# Designing a minibinder for a Legionella NifU-domain protein

The target is the NIF system FeS cluster assembly NifU N-terminal domain-containing protein from Legionella.

Target sequence: MIYNELVERCFFKPCHAGILDCSEPYTVHARAGYPGRSGHFDLYLQSDSGLIKKARFKAFGNPYLIAGLELLCEQVENSSLDGHPHFEHRELARRLDLPKNQQQLVFLIETGYLSAINHMKEKLGV

Starting binder: DREIAEAIKNFKKQRRKYRRSPKKGQSPEARKALREAFLELIKLLEDFDDFWFDADDDDEEEEQ

The predicted pose of the binder on its target:
């Protein structure tokens, strides 16, 4: 198989695929990507008491995009909102074993994540 | 292409079966079947990295 075990596992059965209801308290949404090039996704975050309680995504893209979003959601869920701005795009690329022509996916994921975090900070007044 | 369409249909069928497996003890048989269906599909595709998947099964009939 051309994808590593981690990518296959996350692609076959992502645990964080889905949406959140943005009418609920401290629940935000961000969209990133382009339908004609790298795929696109929606990322949802919900916080409570300074923690990211839920992270969910909807995605249309290749296995690397879907696996990367699953790993991001897995990493951020139950983490501190204040102490979790540290996005390690090089680490994510290494874990996915991204080929050179797919390296842009981690920056796309980062863009959506930082956008969602900024929306969350706006709702919190920070 | 009818052959590609059938491979996509089979992949989605095996993906649903695998995803319905018990959370803790994921079925090795269901994962193997899904991997085989996936490999068959990617053999039919010229530029697999540009072929896009929906992460969810929502394009399927009711999952009740």
């Amino acid at each position: 198989m051309i994808y590593n075990e981690l990518v296959e596992r996350c692609f076959f059965k992502p645990c964080h695929a889905g949406i959140l209801d943005c009418s609920e308290p401290y629940t935000v949404h961000a969209r990133a990507g382009y339908p004609g090039r790298s795929g696109h996704f929606d990322l949802y975050l919900q916080s409570d008491s300074g923690l990211i309680k839920k992270a969910r995504f909807k995605a249309f893209g290749n296995p690397y995009l879907i696996a990367g979003l699953e790993l991001l959601c897995e990493q951020v869920e139950n983490s501190s909102l204040d102490g979790h701005p540290h996005f390690e795009h090089r680490e994510l690329a290494r874990r996915l074993d991204l080929p050179k022509n797919q390296q842009q996916l981690v920056f796309l994921i980062e863009t959506g994540y930082l956008s969602a975090i900024n929306h969350m900070k706006e709702k919190l007044g920070v | 292409d009818r052959e590609i369409a059938e491979a996509i249909k089979n992949f989605k069928k095996q993906r649903r079966k695998y995803r319905r497996s018990p959370k803790k003890g994921q079925s090795p048989e269901a994962r193997k079947a899904l991997r085989e269906a996936f490999l068959e599909l990617i053999k039919l595709l010229e530029d697999f990295d540009d072929f896009w998947f929906d992460a969810d099964d929502d394009d399927e009939e009711e999952e009740q």

Every structure and effect described here is a computed prediction, not a measurement.

## The binder's loop and second helix

Problem 1. The binder takes phenylalanine in place of Arg31, tryptophan in place of Phe48, and serine in place of both Phe51 and Trp52. On the target, Arg31 forms salt bridges with Glu5 and Glu8, Phe48 touches Tyr3 and Pro63, Phe51 grazes Gly61 and Asn62, and Trp52 covers Pro35 through Gly39, Phe60 and Gly61. What happens?

Solution. The variant scores far below the start, which remains the incumbent, or best design so far. No reliable pose emerges. Serine probably cannot replace Trp52's broad ring, though any of these mutations could contribute.

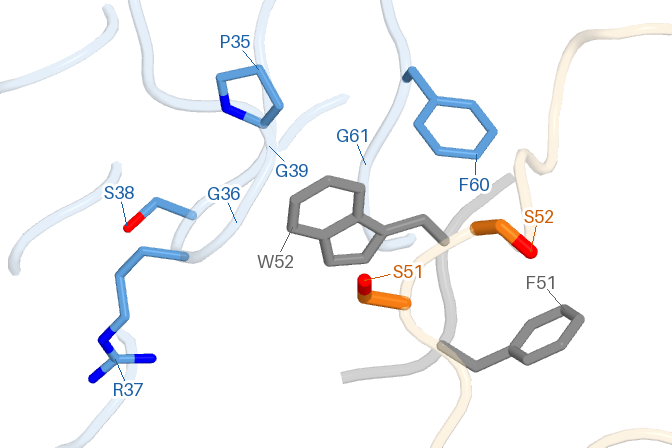
Serines in place of Trp52 and Phe51, overlaid on the earlier pose (old side chains gray, new orange), with target Pro35 through Gly39 in blue. Each close-up shows one of several predicted models, with close polar atoms joined by dashes; the text goes by what most predictions agree on, which may be fewer bonds.

Problem 2. Ser21 grazes target Lys13 and Gln26 rests against it. Asp54 brushes target Ala59, Phe60 and Ile66, while Ala55 pairs backbones with Ala59 and touches Ile66. What about tryptophan in place of both Ser21 and Gln26, tyrosine in place of Asp54 and leucine in place of Ala55?

Solution. This ranks far lower, and its placement is uncertain. All the replacements are larger, so crowding is plausible.

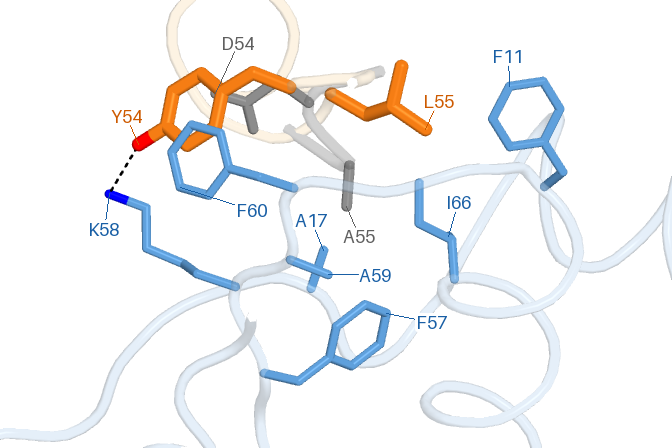
Leucine in place of Ala55 and tyrosine in place of Asp54, with target Ala59, Phe60 and Ile66.

Problem 3. Leu34 lies against target Phe12, and Asp58 just reaches target Lys58. How do alanine in place of Leu34 and lysine in place of Asp58 fare?

Solution. Predicted affinity is lower. Ala34 still meets Phe12, joined by binder Phe11 and Arg15, but Arg19 loses its backbone hydrogen bond to target Lys13. Reduced nonpolar burial or repulsion between lysines may be responsible.

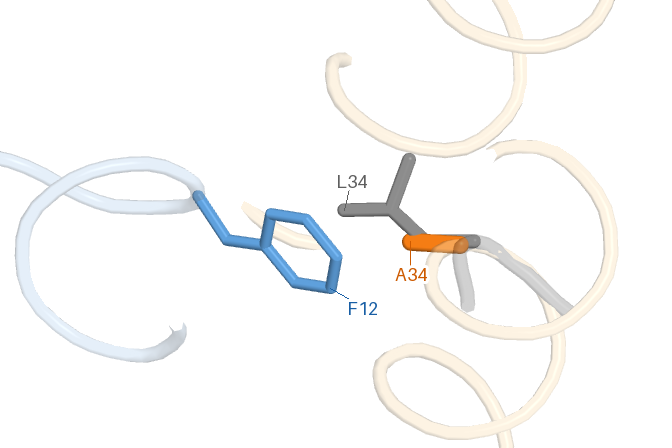
Alanine in place of Leu34, with target Phe12.

Problem 4. Arg35 touches target Met1 and Phe12 and pairs with Glu8. Phe38 nestles among target Met1, Tyr3, Phe11 and Phe12. What follows from phenylalanine in place of Arg35 and tyrosine in place of Phe38?

Solution. The design scores far below the incumbent, without a dependable pose. Removing a salt bridge and burying a hydroxyl could each be costly.

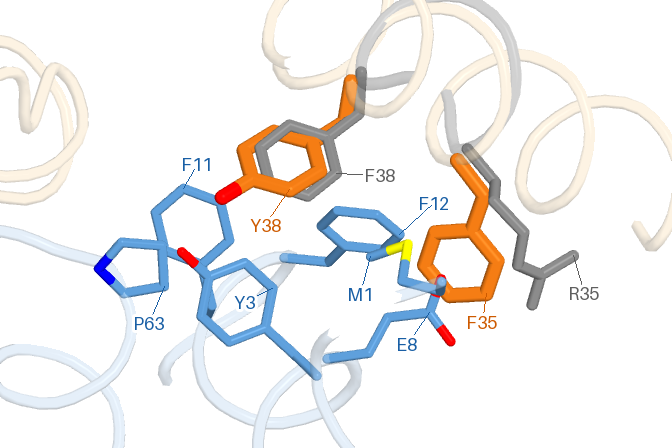
Tyrosine in place of Phe38 and phenylalanine in place of Arg35, overlaid on the earlier pose, with target Met1, Glu8 and Phe12.

## Around target Phe11 and Phe12

Problem 5. Arg31 pairs with target Glu5 and Glu8, and Leu34 meets target Phe12. What do leucine in place of Arg31 and phenylalanine in place of Leu34 do?

Solution. The variant ranks lower. Both new residues touch Phe12, but that apparently cannot repay the lost salt bridges. Arg19's backbone bond to target Lys13 also disappears.

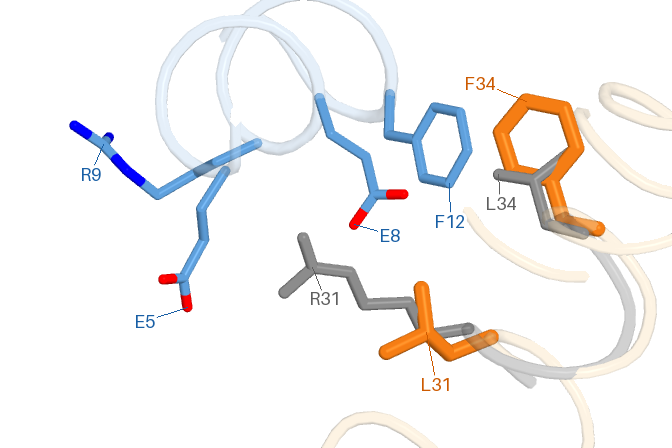
Leucine in place of Arg31 and phenylalanine in place of Leu34, with target Glu5, Glu8 and Phe12.

Problem 6. This step puts valine in place of Arg15, tryptophan in place of Ser21, asparagine in place of Arg35 and glutamine in place of Asp58. Arg35 engages target Met1, Glu8 and Phe12; the others skim target Phe12, Lys13 and Lys58, respectively. How does it rank?

Solution. It ranks far lower, with no trustworthy placement. Losing Arg35's reach and charge is a likely cause, though it is not tested alone.

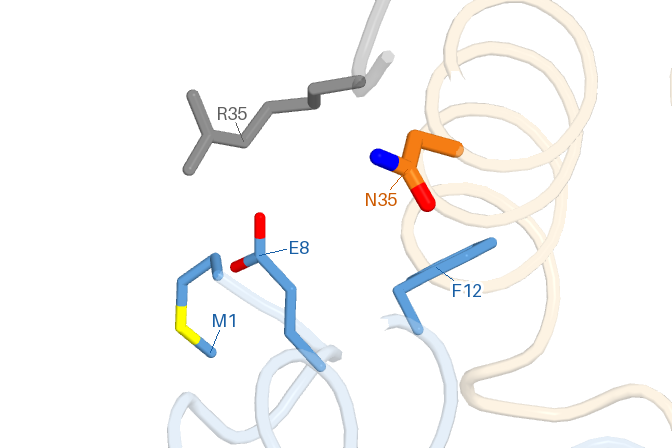
Asparagine in place of Arg35, with target Met1, Glu8 and Phe12.

Problem 7. Tyr18, in the first helix, contacts target Phe12 and Lys13. Phe53, in the loop, touches target Phe11 and Pro63 and pairs backbones with Gly61. What about glutamine in place of Tyr18 and tryptophan in place of Phe53?

Solution. Predicted affinity is far lower, and the pose is unresolved. Glutamine gives up an aromatic surface, while tryptophan may overfill Phe53's site.

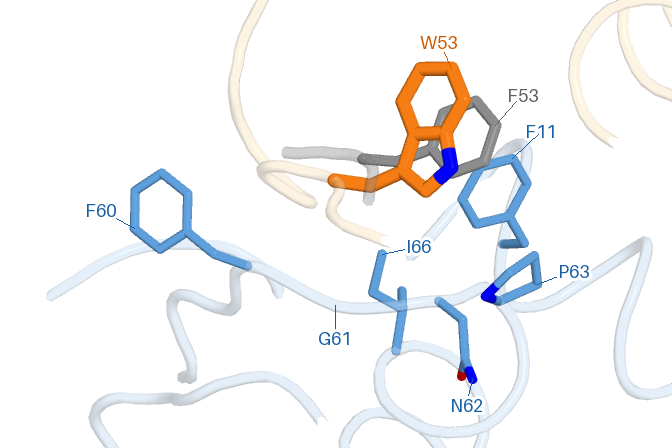
Tryptophan in place of Phe53, with target Phe11, Gly61 and Pro63.

Problem 8. Histidine in place of Arg31 alters the partner of target Glu5 and Glu8, and serine in place of Leu34 alters a partner of target Phe12. What results?

Solution. The pair scores far below the incumbent and cannot be placed reliably. Short, mostly neutral histidine probably misses the glutamates, and serine offers Phe12 little nonpolar surface.

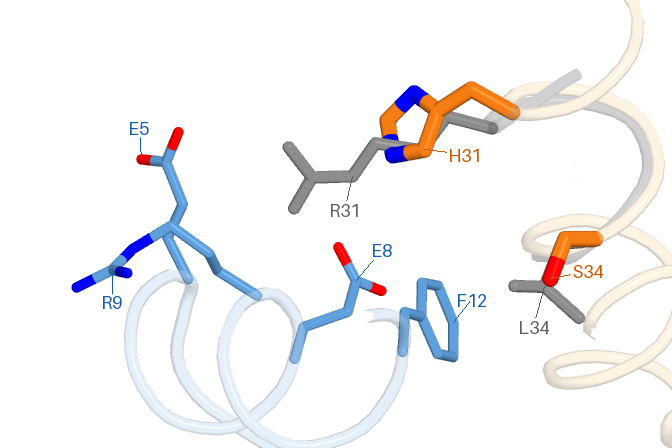
Histidine in place of Arg31 and serine in place of Leu34, with target Glu5, Glu8 and Phe12.

## The loop and first helix

Problem 9. Arg15 brushes target Phe12, and Phe48 rests on target Tyr3 and Pro63. How do isoleucine in place of Arg15 and arginine in place of Phe48 compare?

Solution. The design ranks far lower, with no clear pose. Charge may suit Phe48's largely nonpolar site poorly, but the mutations' effects cannot be separated.

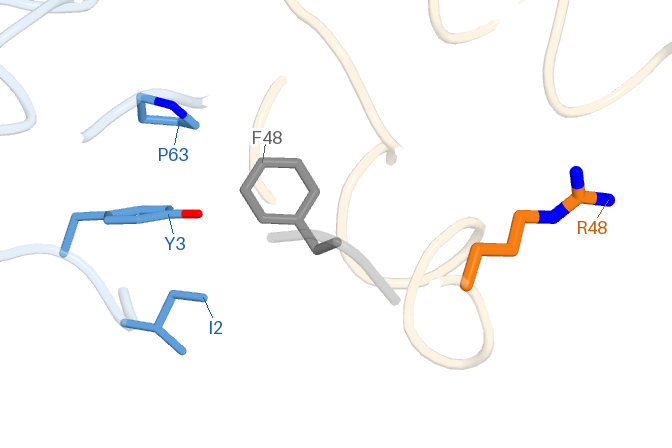
Arginine in place of Phe48, overlaid on the earlier pose, with target Ile2, Tyr3 and Pro63.

Problem 10. What happens with glutamate in place of Leu34, against target Phe12, and tryptophan in place of Phe48, against target Tyr3 and Pro63?

Solution. Predicted affinity is far lower, and the arrangement is uncertain. Variants with serine or glutamate at position 34 lose their pose, whereas those with alanine or phenylalanine keep one, suggesting a nonpolar preference. Trp48, shared with step 1, is also suspect.

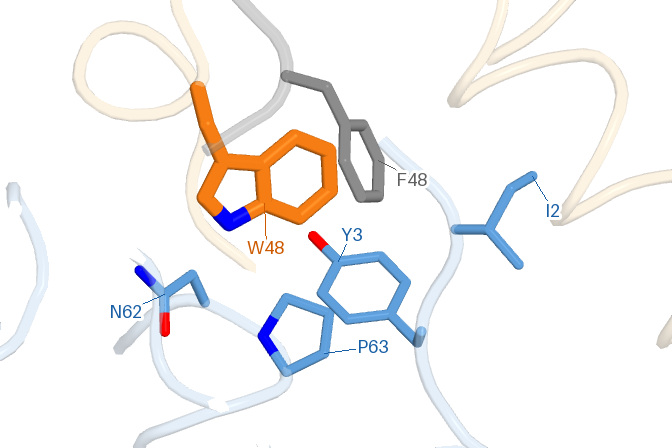
Tryptophan in place of Phe48, with target Tyr3 and Pro63.

Problem 11. This step puts alanine in place of Gln14, aspartate in place of Gln26, valine in place of Leu34 and isoleucine in place of Ala55. Gln14 has no stable partner; Gln26 meets target Lys13, Leu34 target Phe12, and Ala55 target Ala59 and Ile66. What is the effect?

Solution. It scores below the incumbent. Ile55 adds target Pro14 and Phe57, and Ser21 hydrogen-bonds to Lys13. However, Asp26 only grazes Lys13, and Arg19 loses its hydrogen bonds to target Phe11, Phe12 and Lys13, which may outweigh the gains.

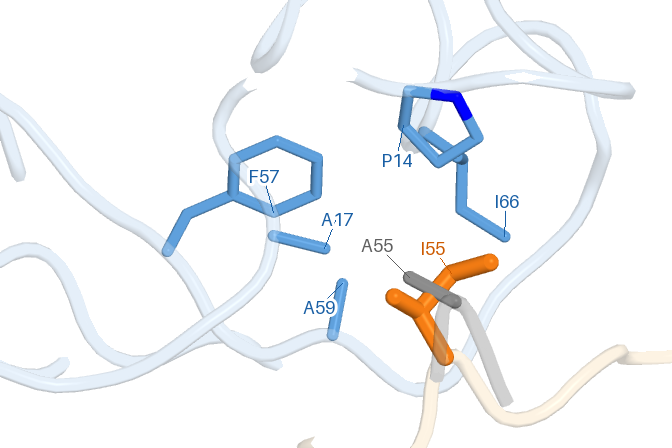
Isoleucine in place of Ala55, with target Pro14, Phe57 and Ile66.

Problem 12. Tyr18 touches target Phe12 and Lys13, and Phe48 touches target Tyr3 and Pro63. What about tryptophan in place of Tyr18 and aspartate in place of Phe48?

Solution. The variant ranks lower, leaving the start as incumbent. Trp18 keeps both partners, but Asp48 disengages, and binder Arg35 and Phe38 leave target Met1. Lost nonpolar packing is the likely cost.

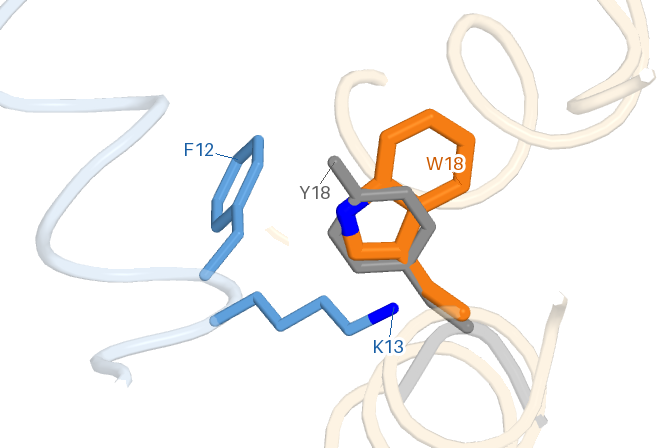
Tryptophan in place of Tyr18, with target Phe12 and Lys13.

## The target's N-terminus and strand

Problem 13. Neither Ile42, in the second helix, nor Glu61, in the tail, steadily contacts the target. What do leucine in place of Ile42 and glutamine in place of Glu61 do?

Solution. The design scores above the incumbent, and both mutations carry forward. Leu42 just reaches target Tyr3, while Gln61 stays unengaged. These contacts hardly explain the gain.

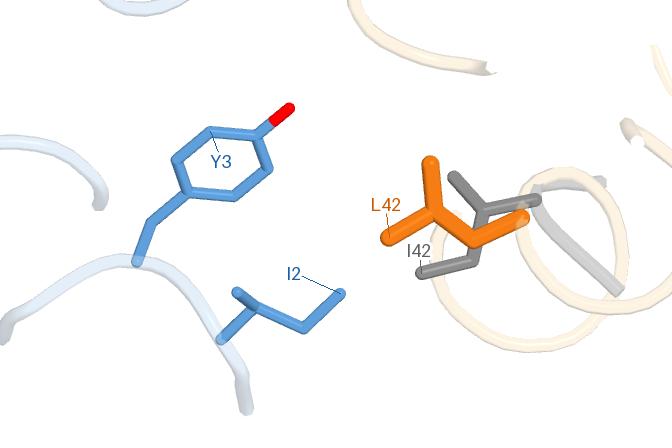
Leucine in place of Ile42, with target Ile2 and Tyr3.

Problem 14. Gln14 and Pro28 lack stable partners, Phe48 now touches target Ile2 and Tyr3, and Ala55 meets target Ala59 and Ile66. What follows from alanine in place of both Gln14 and Pro28, proline in place of Phe48 and isoleucine in place of Ala55?

Solution. Predicted affinity is higher, and this becomes the incumbent. Ile55 keeps the backbone bond and contacts target Pro14, Ala17, Phe57, Lys58, Ala59 and Ile66. Pro48 touches target Ile2, while Asp49 gains a hydrogen bond to target Tyr3 and contact with Tyr64. Fuller packing and a reshaped loop may both help. Ile55 and Ala14 also appear in step 11, so they do not guarantee a gain.

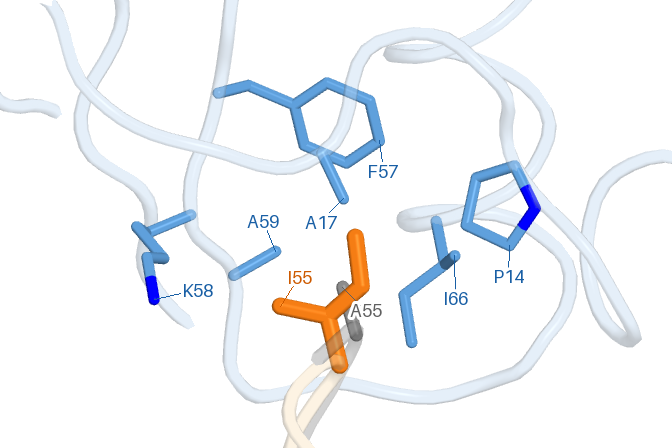
Isoleucine in place of Ala55, with target Pro14, Ala17, Phe57 and Ile66.

Problem 15. Ser21 skims target Lys13, Leu42 meets target Tyr3, and Asp54 target Phe60. Asp49 hydrogen-bonds to target Tyr3 and Asn62 and touches Tyr64 and Gln102. What about tryptophan in place of both Ser21 and Asp49, valine in place of Leu42 and leucine in place of Asp54?

Solution. This ranks far lower. Trp49 reaches target Ile2, Tyr64, Pro99 and Gln102 but loses the hydrogen bonds. The other new residues disengage, and Asp56 loses its salt bridge to target Lys58. Bulk seems a poor substitute for these polar links.

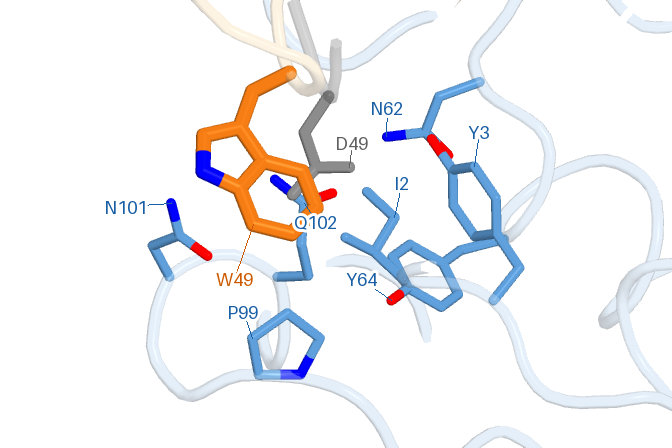
Tryptophan in place of Asp49, with target Ile2, Tyr64, Pro99 and Gln102.

Problem 16. Leu39, in the second helix, rests on target Met1. How does isoleucine in place of Leu39 fare alongside aspartate in place of Glu60, an unengaged tail residue?

Solution. The variant scores about level with the incumbent, which stays. Ile39 still meets Met1 and Asp60 remains free, so these similar side chains appear interchangeable.

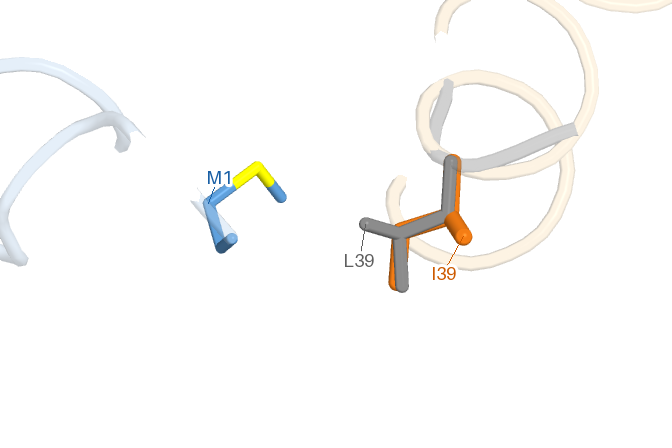
Isoleucine in place of Leu39, with target Met1.

## The whole interface

The best design comes from step 14 and ranks far higher than the start, with a confidently predicted interface. It carries Ala14, Ala28, Leu42, Pro48, Ile55 and Gln61.

Final binder: DREIAEAIKNFKKARRKYRRSPKKGQSAEARKALREAFLELLKLLEDPDDFWFDIDDDDEQEEQ

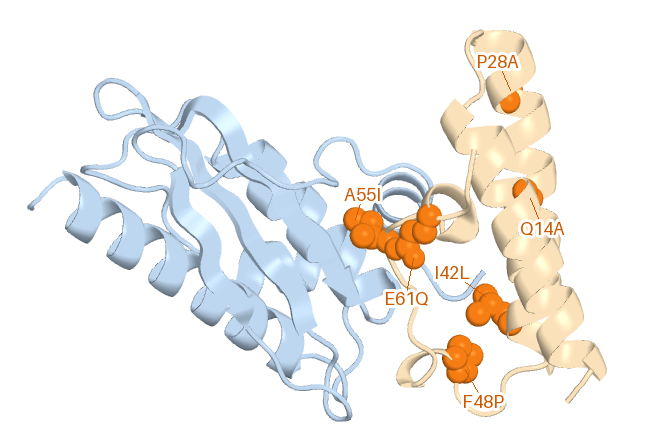
The final complex, with the target pale blue, the binder pale orange and changed side chains as orange spheres.

Because mutations always come in groups here, preferences at single positions are inferences. On the binder's helices, the predictions favor aromatic and nonpolar side chains (Phe11, Tyr18, Leu34, Phe38, Leu39 and Leu42) over target Met1, Tyr3, Phe11 and Phe12. They also favor long, positive Arg31 and Arg35 beside the target's glutamates, with Arg19 bonding to target Phe12's backbone.

In the loop, they favor aromatic Trp52 and Phe53, compact Pro48, hydrogen-bonding Asp49, space-filling Ile55, and acidic Asp56 opposite target Lys58. Backbone pairing with target Ala59 and Gly61 persists in the best design.

The predictions argue against designs that drop the salt bridges, make position 34 polar, put charge or tryptophan at 48, or introduce several bulky residues at once.